Mutating a nanobody against a haloarchaeal NTP pyrophosphohydrolase

A loop tyrosine stood out on the target, an NTP pyrophosphohydrolase from Haloferacales: all three binding loops (CDRs) of the starting nanobody touched it. The site also offered further tyrosines and several arginines and lysines. All structures and binding effects here came from a computer model, not from measurement.

Target sequence: MVFAAGGLLWRDGLDTLAVVHRPRYDDWSLPKGKLEPGELLPETAVREVEEETGFAVRREGFAGRYQYEVSVGPKTVFVWHMRALAERAPPDDEVDELAWLGVDEALARLTYDLERDLLRRATARDGR

Starting nanobody: EVQLVESGGGVVQPGRSLRLSCAASGFTLSNSIMHWVRQAPGKGLEWIGNIYRNGKTEYNPSLKSLVTISRDDSTNTLYLQMNSLRAEDTAIYYCARSPPPPDDDPGNIDNLDSWGKGTLVTVSS

Here is the predicted structure of the unmutated complex.
């Protein structure tokens, strides 16, 4: 079982979320990363979103999860709603571009169906 | 149904070149990150390299000068060109697909979700 965590990082007053470009994969994705030893998944989510976006964040409610198979078994990604606070740094070198997009724009930009489906579920139920 | 079928293997003399093919069905190759992996007799799996959706390639540093990965989108076929073959290149060669979304090192074969059956290359005098 492999675990990862990330966020739907929302910016106040604009109803927009962060989507990141990863040059290694040439893709657009939600900020996320693997659980590290000694971490809890909500801590992983905050750390990875702060590292990949360069923003300080406040973690809010759970947004959902998605799962897919890899050769060593299932891999699960847990996602929280987050509020962007201050920009502290550029994104880390896994990310070369950060876009702030409305939900419809993010659904179009995200490369992967699993992440689009998560975003749809998280915003349809919350009225966002 | 996703299927990957490698071909082009066989016996080849040292110093020669060989091109392997991987025919894909059930999905479009250019929408995925595709890999070549090999297993020499008595050894573990070794990642050779990958091709990204936009056609950019990345290689195992130890093999970079000897191999080229390409694809033909019109035939949905992935290729591995191998040059200056040596006896240690004797292996079963597999093509494989990354799961979407990838979030690990592309050379981490534990993340590959679909594999072909492999094609044997024997480099022998």
């Amino acid at each position: 079982m492999v675990f990862a965590a990330g966020g739907l990082l929302w910016r106040d007053g604009l109803d927009t979320l962060a989507v990141v470009h990863r040059p290694r994969y040439d893709d657009w994705s939600l900020p996320k990363g693997k659980l590290e030893p000694g971490e809890l998944l909500p801590e992983t989510a905050v750390r990875e979103v702060e590292e990949e976006t360069g923003f300080a964040v406040r973690r809010e409610g759970f947004a959902g999860r998605y799962q897919y198979e890899v050769s060593v078994g299932p891999k699960t990604v847990f996602v929280w709603h987050m509020r962007a606070l201050a920009e502290r740094a550029p994104p880390d070198d896994e990310v070369d571009e950060l876009a702030w997009l409305g939900v419809d724009e993010a659904l179009a930009r995200l490369t992967y169906d699993l992440e689009r489906d998560l975003l749809r579920r998280a915003t349809a139920r919350d009225g966002r | 149904e996703v299927q990957l079928v490698e071909s082009g293997g066989g016996v080849v003399q040292p110093g020669r070149s060989l091109r392997l093919s991987c025919a894909a069905s059930g999905f479009t190759l250019s929408n995925s990150i595709m890999h070549w992996v090999r297993q020499a007799p008595g050894k573990g799996l070794e990642w050779i390299g990958n091709i990204y959706r936009n056609g950019k390639t990345e290689y195992n540093p130890s093999l970079k000068s000897l191999v080229t990965i390409s694809r033909d989108d019109s035939t949905n076929t992935l290729y591995l060109q191998m040059n200056s073959l040596r006896a240690e290149d004797t292996a079963i060669y597999y093509c494989a697909r990354s799961p979407p979304p990838p979030d690990d090192d592309p050379g981490n074969i534990d993340n590959l979700d679909s594999w072909g059956k492999g094609t044997l290359v024997t480099v022998s005098s």

Numbering runs sequentially along each chain, not by an antibody scheme, which makes that tyrosine Y25. Each trial mutated the reference, the best design so far, and was compared with it.

Trial 1 combined S32Y in CDR1 with P101Y in CDR3, and underperformed in silico. Binder S32 had made no steady contact, whereas P101 had nestled against target K32, Y66, Y68 and Y112. The variant could not be placed reliably. Tyrosine may have crowded that cluster, although the two mutations were not tested apart.

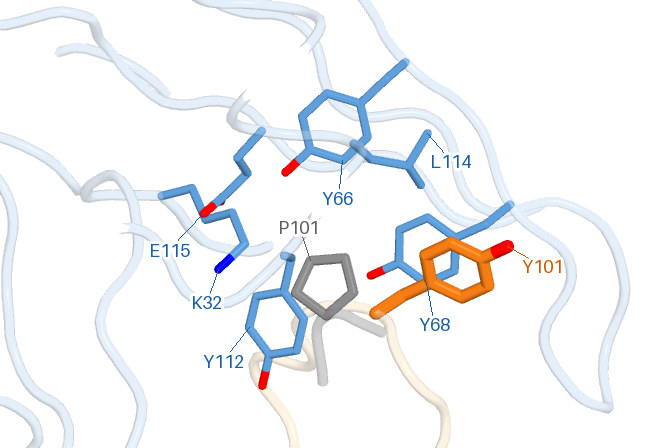
P101Y among target K32, Y66, Y68 and Y112, with the old side chain gray, the new one orange and target residues blue. In every panel, a dashed line is a polar contact in that particular model; only those that persist from model to model count as bonds in the text.

Trial 2 paired P100L with L112F, both in CDR3, and computed binding went up. Leucine kept the proline's contact with target Y112. The binder's own residue 112, which had only grazed target S71, now hydrogen-bonded to it through the backbone, and binder P101 gained contacts with target L114 and E115. Any benefit of the phenylalanine ring may therefore have come from positioning the loop. Both mutations were carried forward.

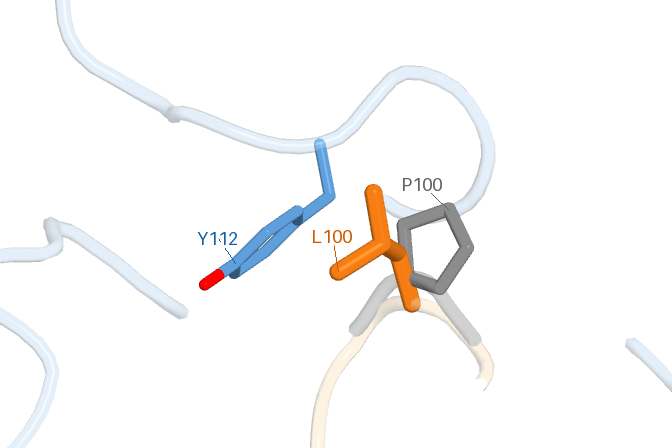
P100L beside target Y112.

In trial 3, L100V and F112H were predicted to weaken binding greatly. The reference had used these positions to reach target Y112 and S71. With no dependable model of the variant complex, neither the shorter valine nor the more polar histidine could be singled out.

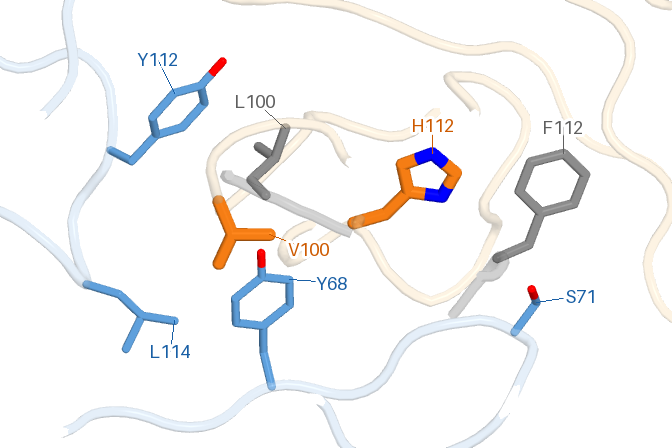
L100V and F112H with target Y68, S71, Y112 and L114.

Trial 4 made Y52F in CDR2 and P101A in CDR3, and far outperformed the reference in silico. Without its hydroxyl, binder residue 52 lost a hydrogen bond to target R24 but stayed against Y25. Alanine kept only target Y68 from the proline's broad set of partners, while neighboring binder P102 gained packing against target S29, K32 and E115. Binder I33 and P102 lost their packing on target Y25, and L100 eased away from target Y112. A smaller, less constrained residue at 101 may have let P102 settle in, though the gain belonged to the pair. Both entered the reference.

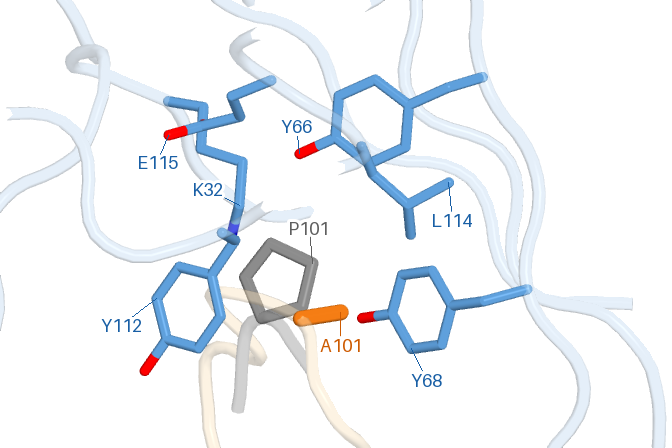
P101A among target K32, Y66, Y68, Y112, L114 and E115.

With L100H alone, trial 5 was predicted to strengthen binding. The leucine had by then only brushed target Y112 and L114, and histidine restored packing against Y112, plausibly because its flat ring suited an aromatic neighbor. H100 was kept.

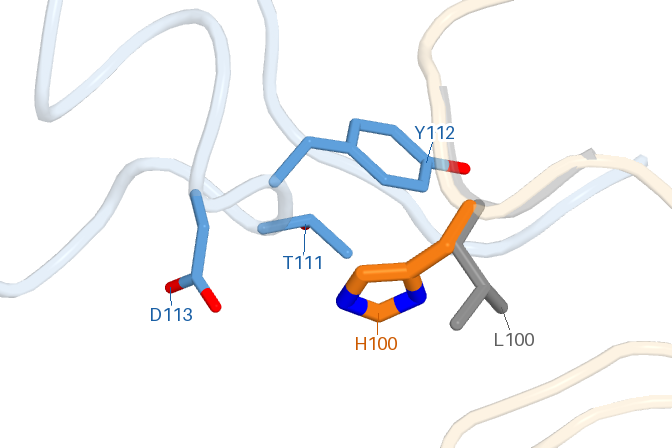
L100H near target T111, Y112 and D113.

Trial 6 introduced D103Y in CDR3, and computed binding went down sharply. The aspartate had formed a salt bridge with target K75 and a hydrogen bond with Y68. Tyrosine retained the backbone bond to target R22 but lost both of those interactions and lay against Y25 instead. New polar contacts elsewhere did not compensate, suggesting that this spot called for a short, negatively charged side chain.

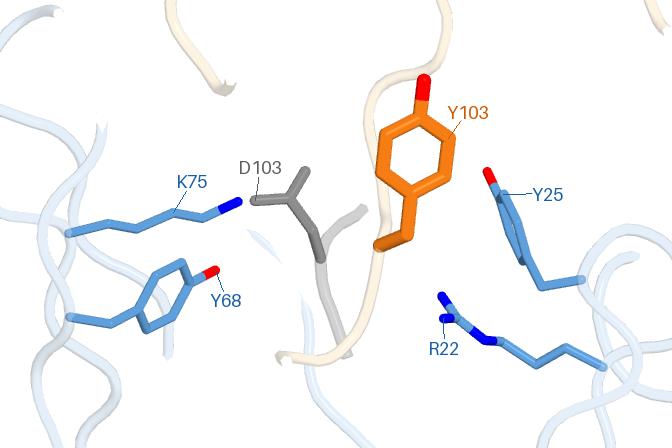
D103Y with target R22, Y25, Y68 and K75.

Trial 7, E58D in CDR2, left computed binding about the same. Both acids formed a salt bridge with target R24, whose long, flexible side chain could presumably accommodate the shorter partner. The reference kept E58.

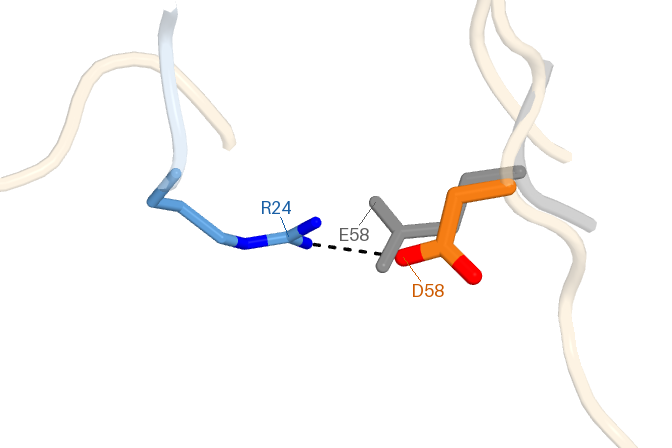
E58D beside target R24.

In trial 8, the CDR3 mutation D110T underperformed by a wide margin in silico. Threonine still rested on target V72, but the backbone hydrogen bond to V72 gave way to one with S71. Farther along the loop, binder D103 lost target Y68 and P102 lost target S29, although new salt bridges appeared. The aspartate had made no salt bridge to the target, so its role may have been to hold CDR3 in shape.

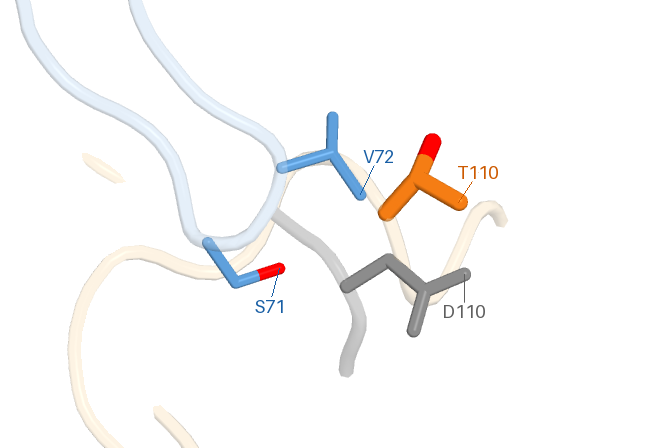
D110T with target S71 and V72.

Trial 9 restored two starting residues through A101P and F112L, and was predicted to weaken binding substantially. Binder A101 had touched target Y68, and F112 had bonded to target S71. The variant yielded no trustworthy arrangement, so contacts could not explain the drop, but its direction agreed with trials 2 and 4.

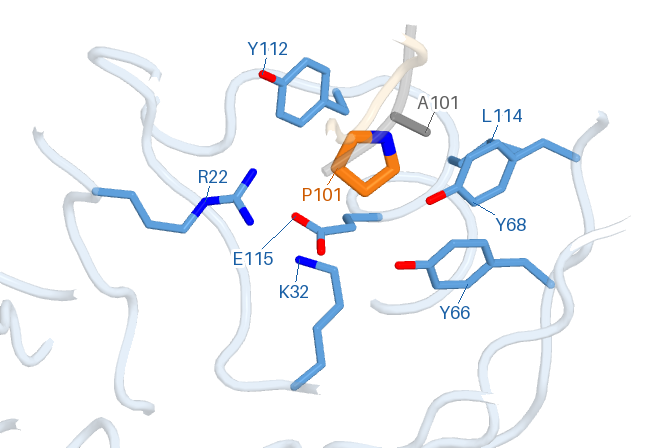
A101P among target R22, K32, Y66, Y68 and Y112.

Trial 10 joined R53Y in CDR2 to P102D in CDR3, and computed binding fell steeply. Binder R53 had hydrogen-bonded to the backbone of target Y25 and D26, while P102 had sat among target S29, K32, Y66, Y112 and E115. The variant's position was uncertain. An acid near E115 might have been repelled, but losing the arginine could have mattered as much.

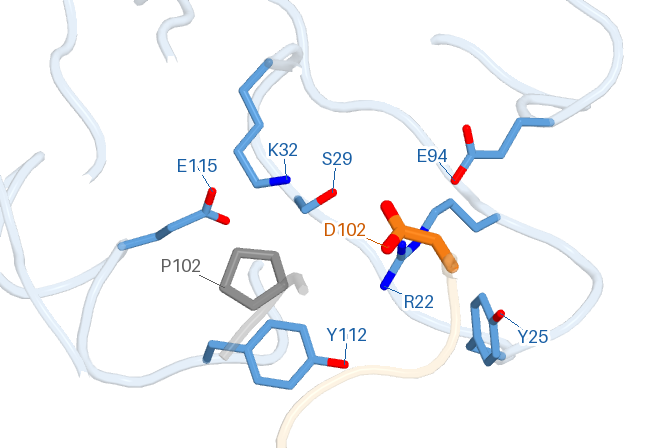
P102D, overlaid on the earlier design's pose, with target S29, K32, Y112 and E115.

Trial 11, with D104T and D113L in CDR3, heavily underperformed in silico. Binder D104 had formed a salt bridge with target K32, whereas neutral threonine merely packed against G33 and K34. Binder residue 113 stayed at the fringe, near target E69, and the backbone bond between binder D110 and target V72 disappeared. The lost charge pair was a plausible cause, though not an isolated one.

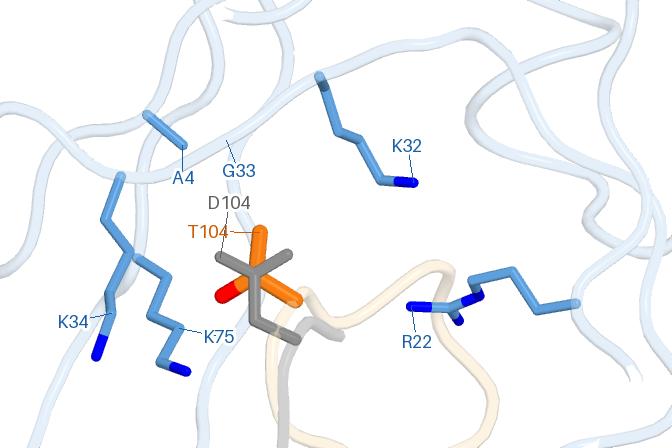
D104T with target R22, K32, G33, K34 and K75.

Trial 12 reversed a charge with E58R, and computed binding went far down. The salt bridge to target R24 was replaced by two positive groups close together, and binder F112 and W115 each lost a hydrogen bond to target S71. Read alongside E58D, this suggested that charge mattered more than exact length at position 58.

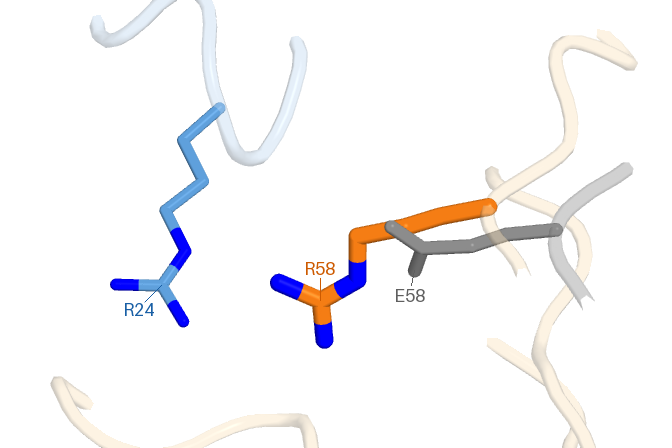
E58R beside target R24.

In trial 13, I33F in CDR1 was predicted to weaken binding. Both side chains lay against target Y25, so the local contact did not explain the result. The larger ring may have nudged CDR3, where binder P102 lost target S29 and D104 switched its salt bridge from target K32 to K75.

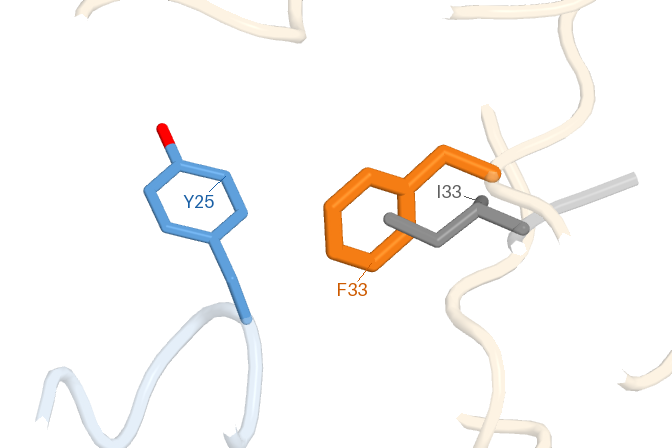
I33F beside target Y25.

Trial 14 combined E58T with A101I and underperformed greatly in silico. No convincing complex emerged. Threonine could not supply the charge that had paired with target R24, and branched isoleucine may have been too bulky where alanine had met target Y68. Either could have accounted for the loss.

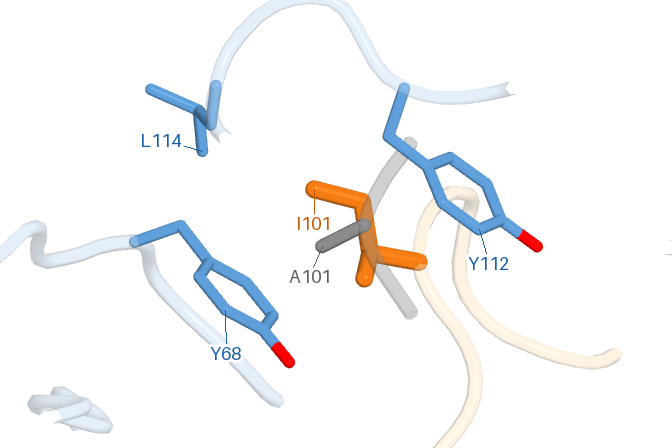
A101I with target Y68, Y112 and L114.

With R53K and F112L in trial 15, computed binding dropped a long way. Leucine preserved the backbone bonds to target S71. Lysine, however, only skimmed the target, losing the arginine's hydrogen bonds to the backbone of Y25 and D26. Positive charge alone seemed a poor substitute for arginine's spread of hydrogen-bond donors, although F112L may also have contributed.

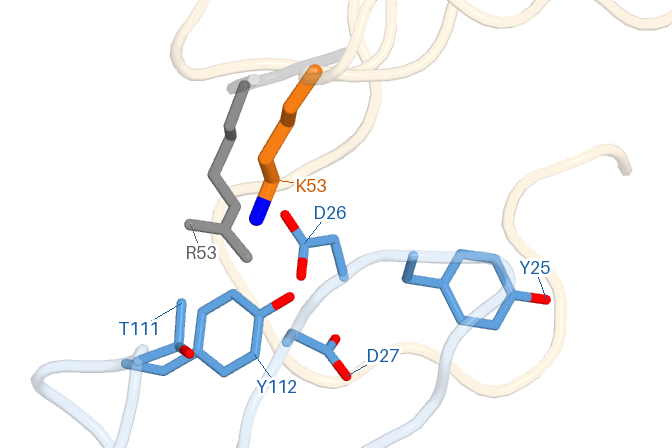
R53K near target Y25, D26, D27, T111 and Y112.

Trial 16 made D104W and F112Y, and was predicted to weaken binding severely. Binder D104 had engaged target K32 and K34, and F112 had bonded to target S71. The model could not settle on a placement for the variant. Exchanging a small acid for a bulky neutral ring beside lysines seemed the likelier cause, but the added hydroxyl at binder 112 was not tested separately.

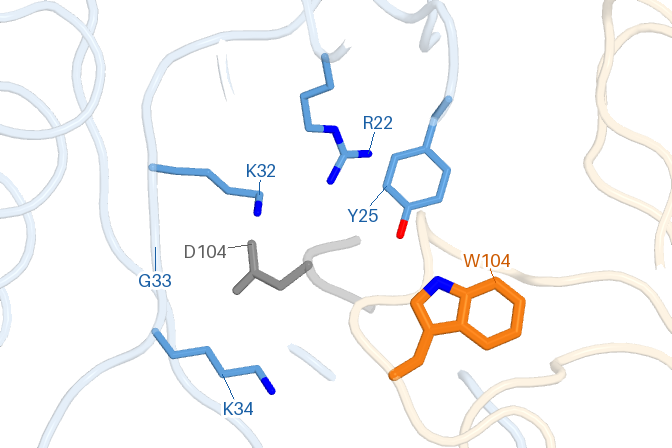
D104W, overlaid on the earlier design's pose, with target R22, Y25, K32, G33 and K34.

The best design overall was the reference established in trial 5, carrying Y52F, P100H, P101A and L112F. It far outperformed the starting nanobody in silico, and its interface was predicted with moderate confidence.

Final nanobody: EVQLVESGGGVVQPGRSLRLSCAASGFTLSNSIMHWVRQAPGKGLEWIGNIFRNGKTEYNPSLKSLVTISRDDSTNTLYLQMNSLRAEDTAIYYCARSPHAPDDDPGNIDNFDSWGKGTLVTVSS

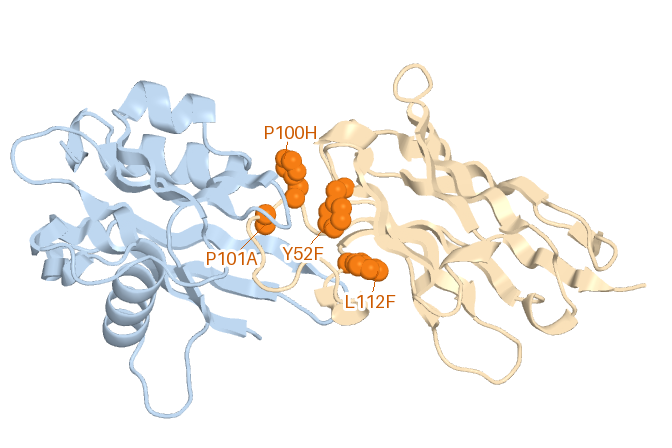
The whole final complex, with the target pale blue, the binder pale orange and side chains that differ from the start as orange spheres.

The predictions favored an interface carried mainly by CDR3. Its core was a histidine at binder position 100 against target Y112, a small alanine at 101 against Y68, and a proline at 102 among S29, K32, Y66, Y112 and E115. Aspartates at binder 103 and 104 answered target K75 and K32, while binder D110 and F112 bonded through their backbones to target V72 and S71. Outside CDR3, the favored binder residues were isoleucine at 33 and phenylalanine at 52 against target Y25, arginine at 53 for the nearby target backbone, and either acid at 58 for target R24.

In the predictions, single mutations argued against a positive charge at binder 58, tyrosine at 103, threonine at 110 and, less strongly, phenylalanine at 33. Paired mutations gave more tentative warnings against enlarging residue 101 or replacing the binder's R53, P102, D104 or F112.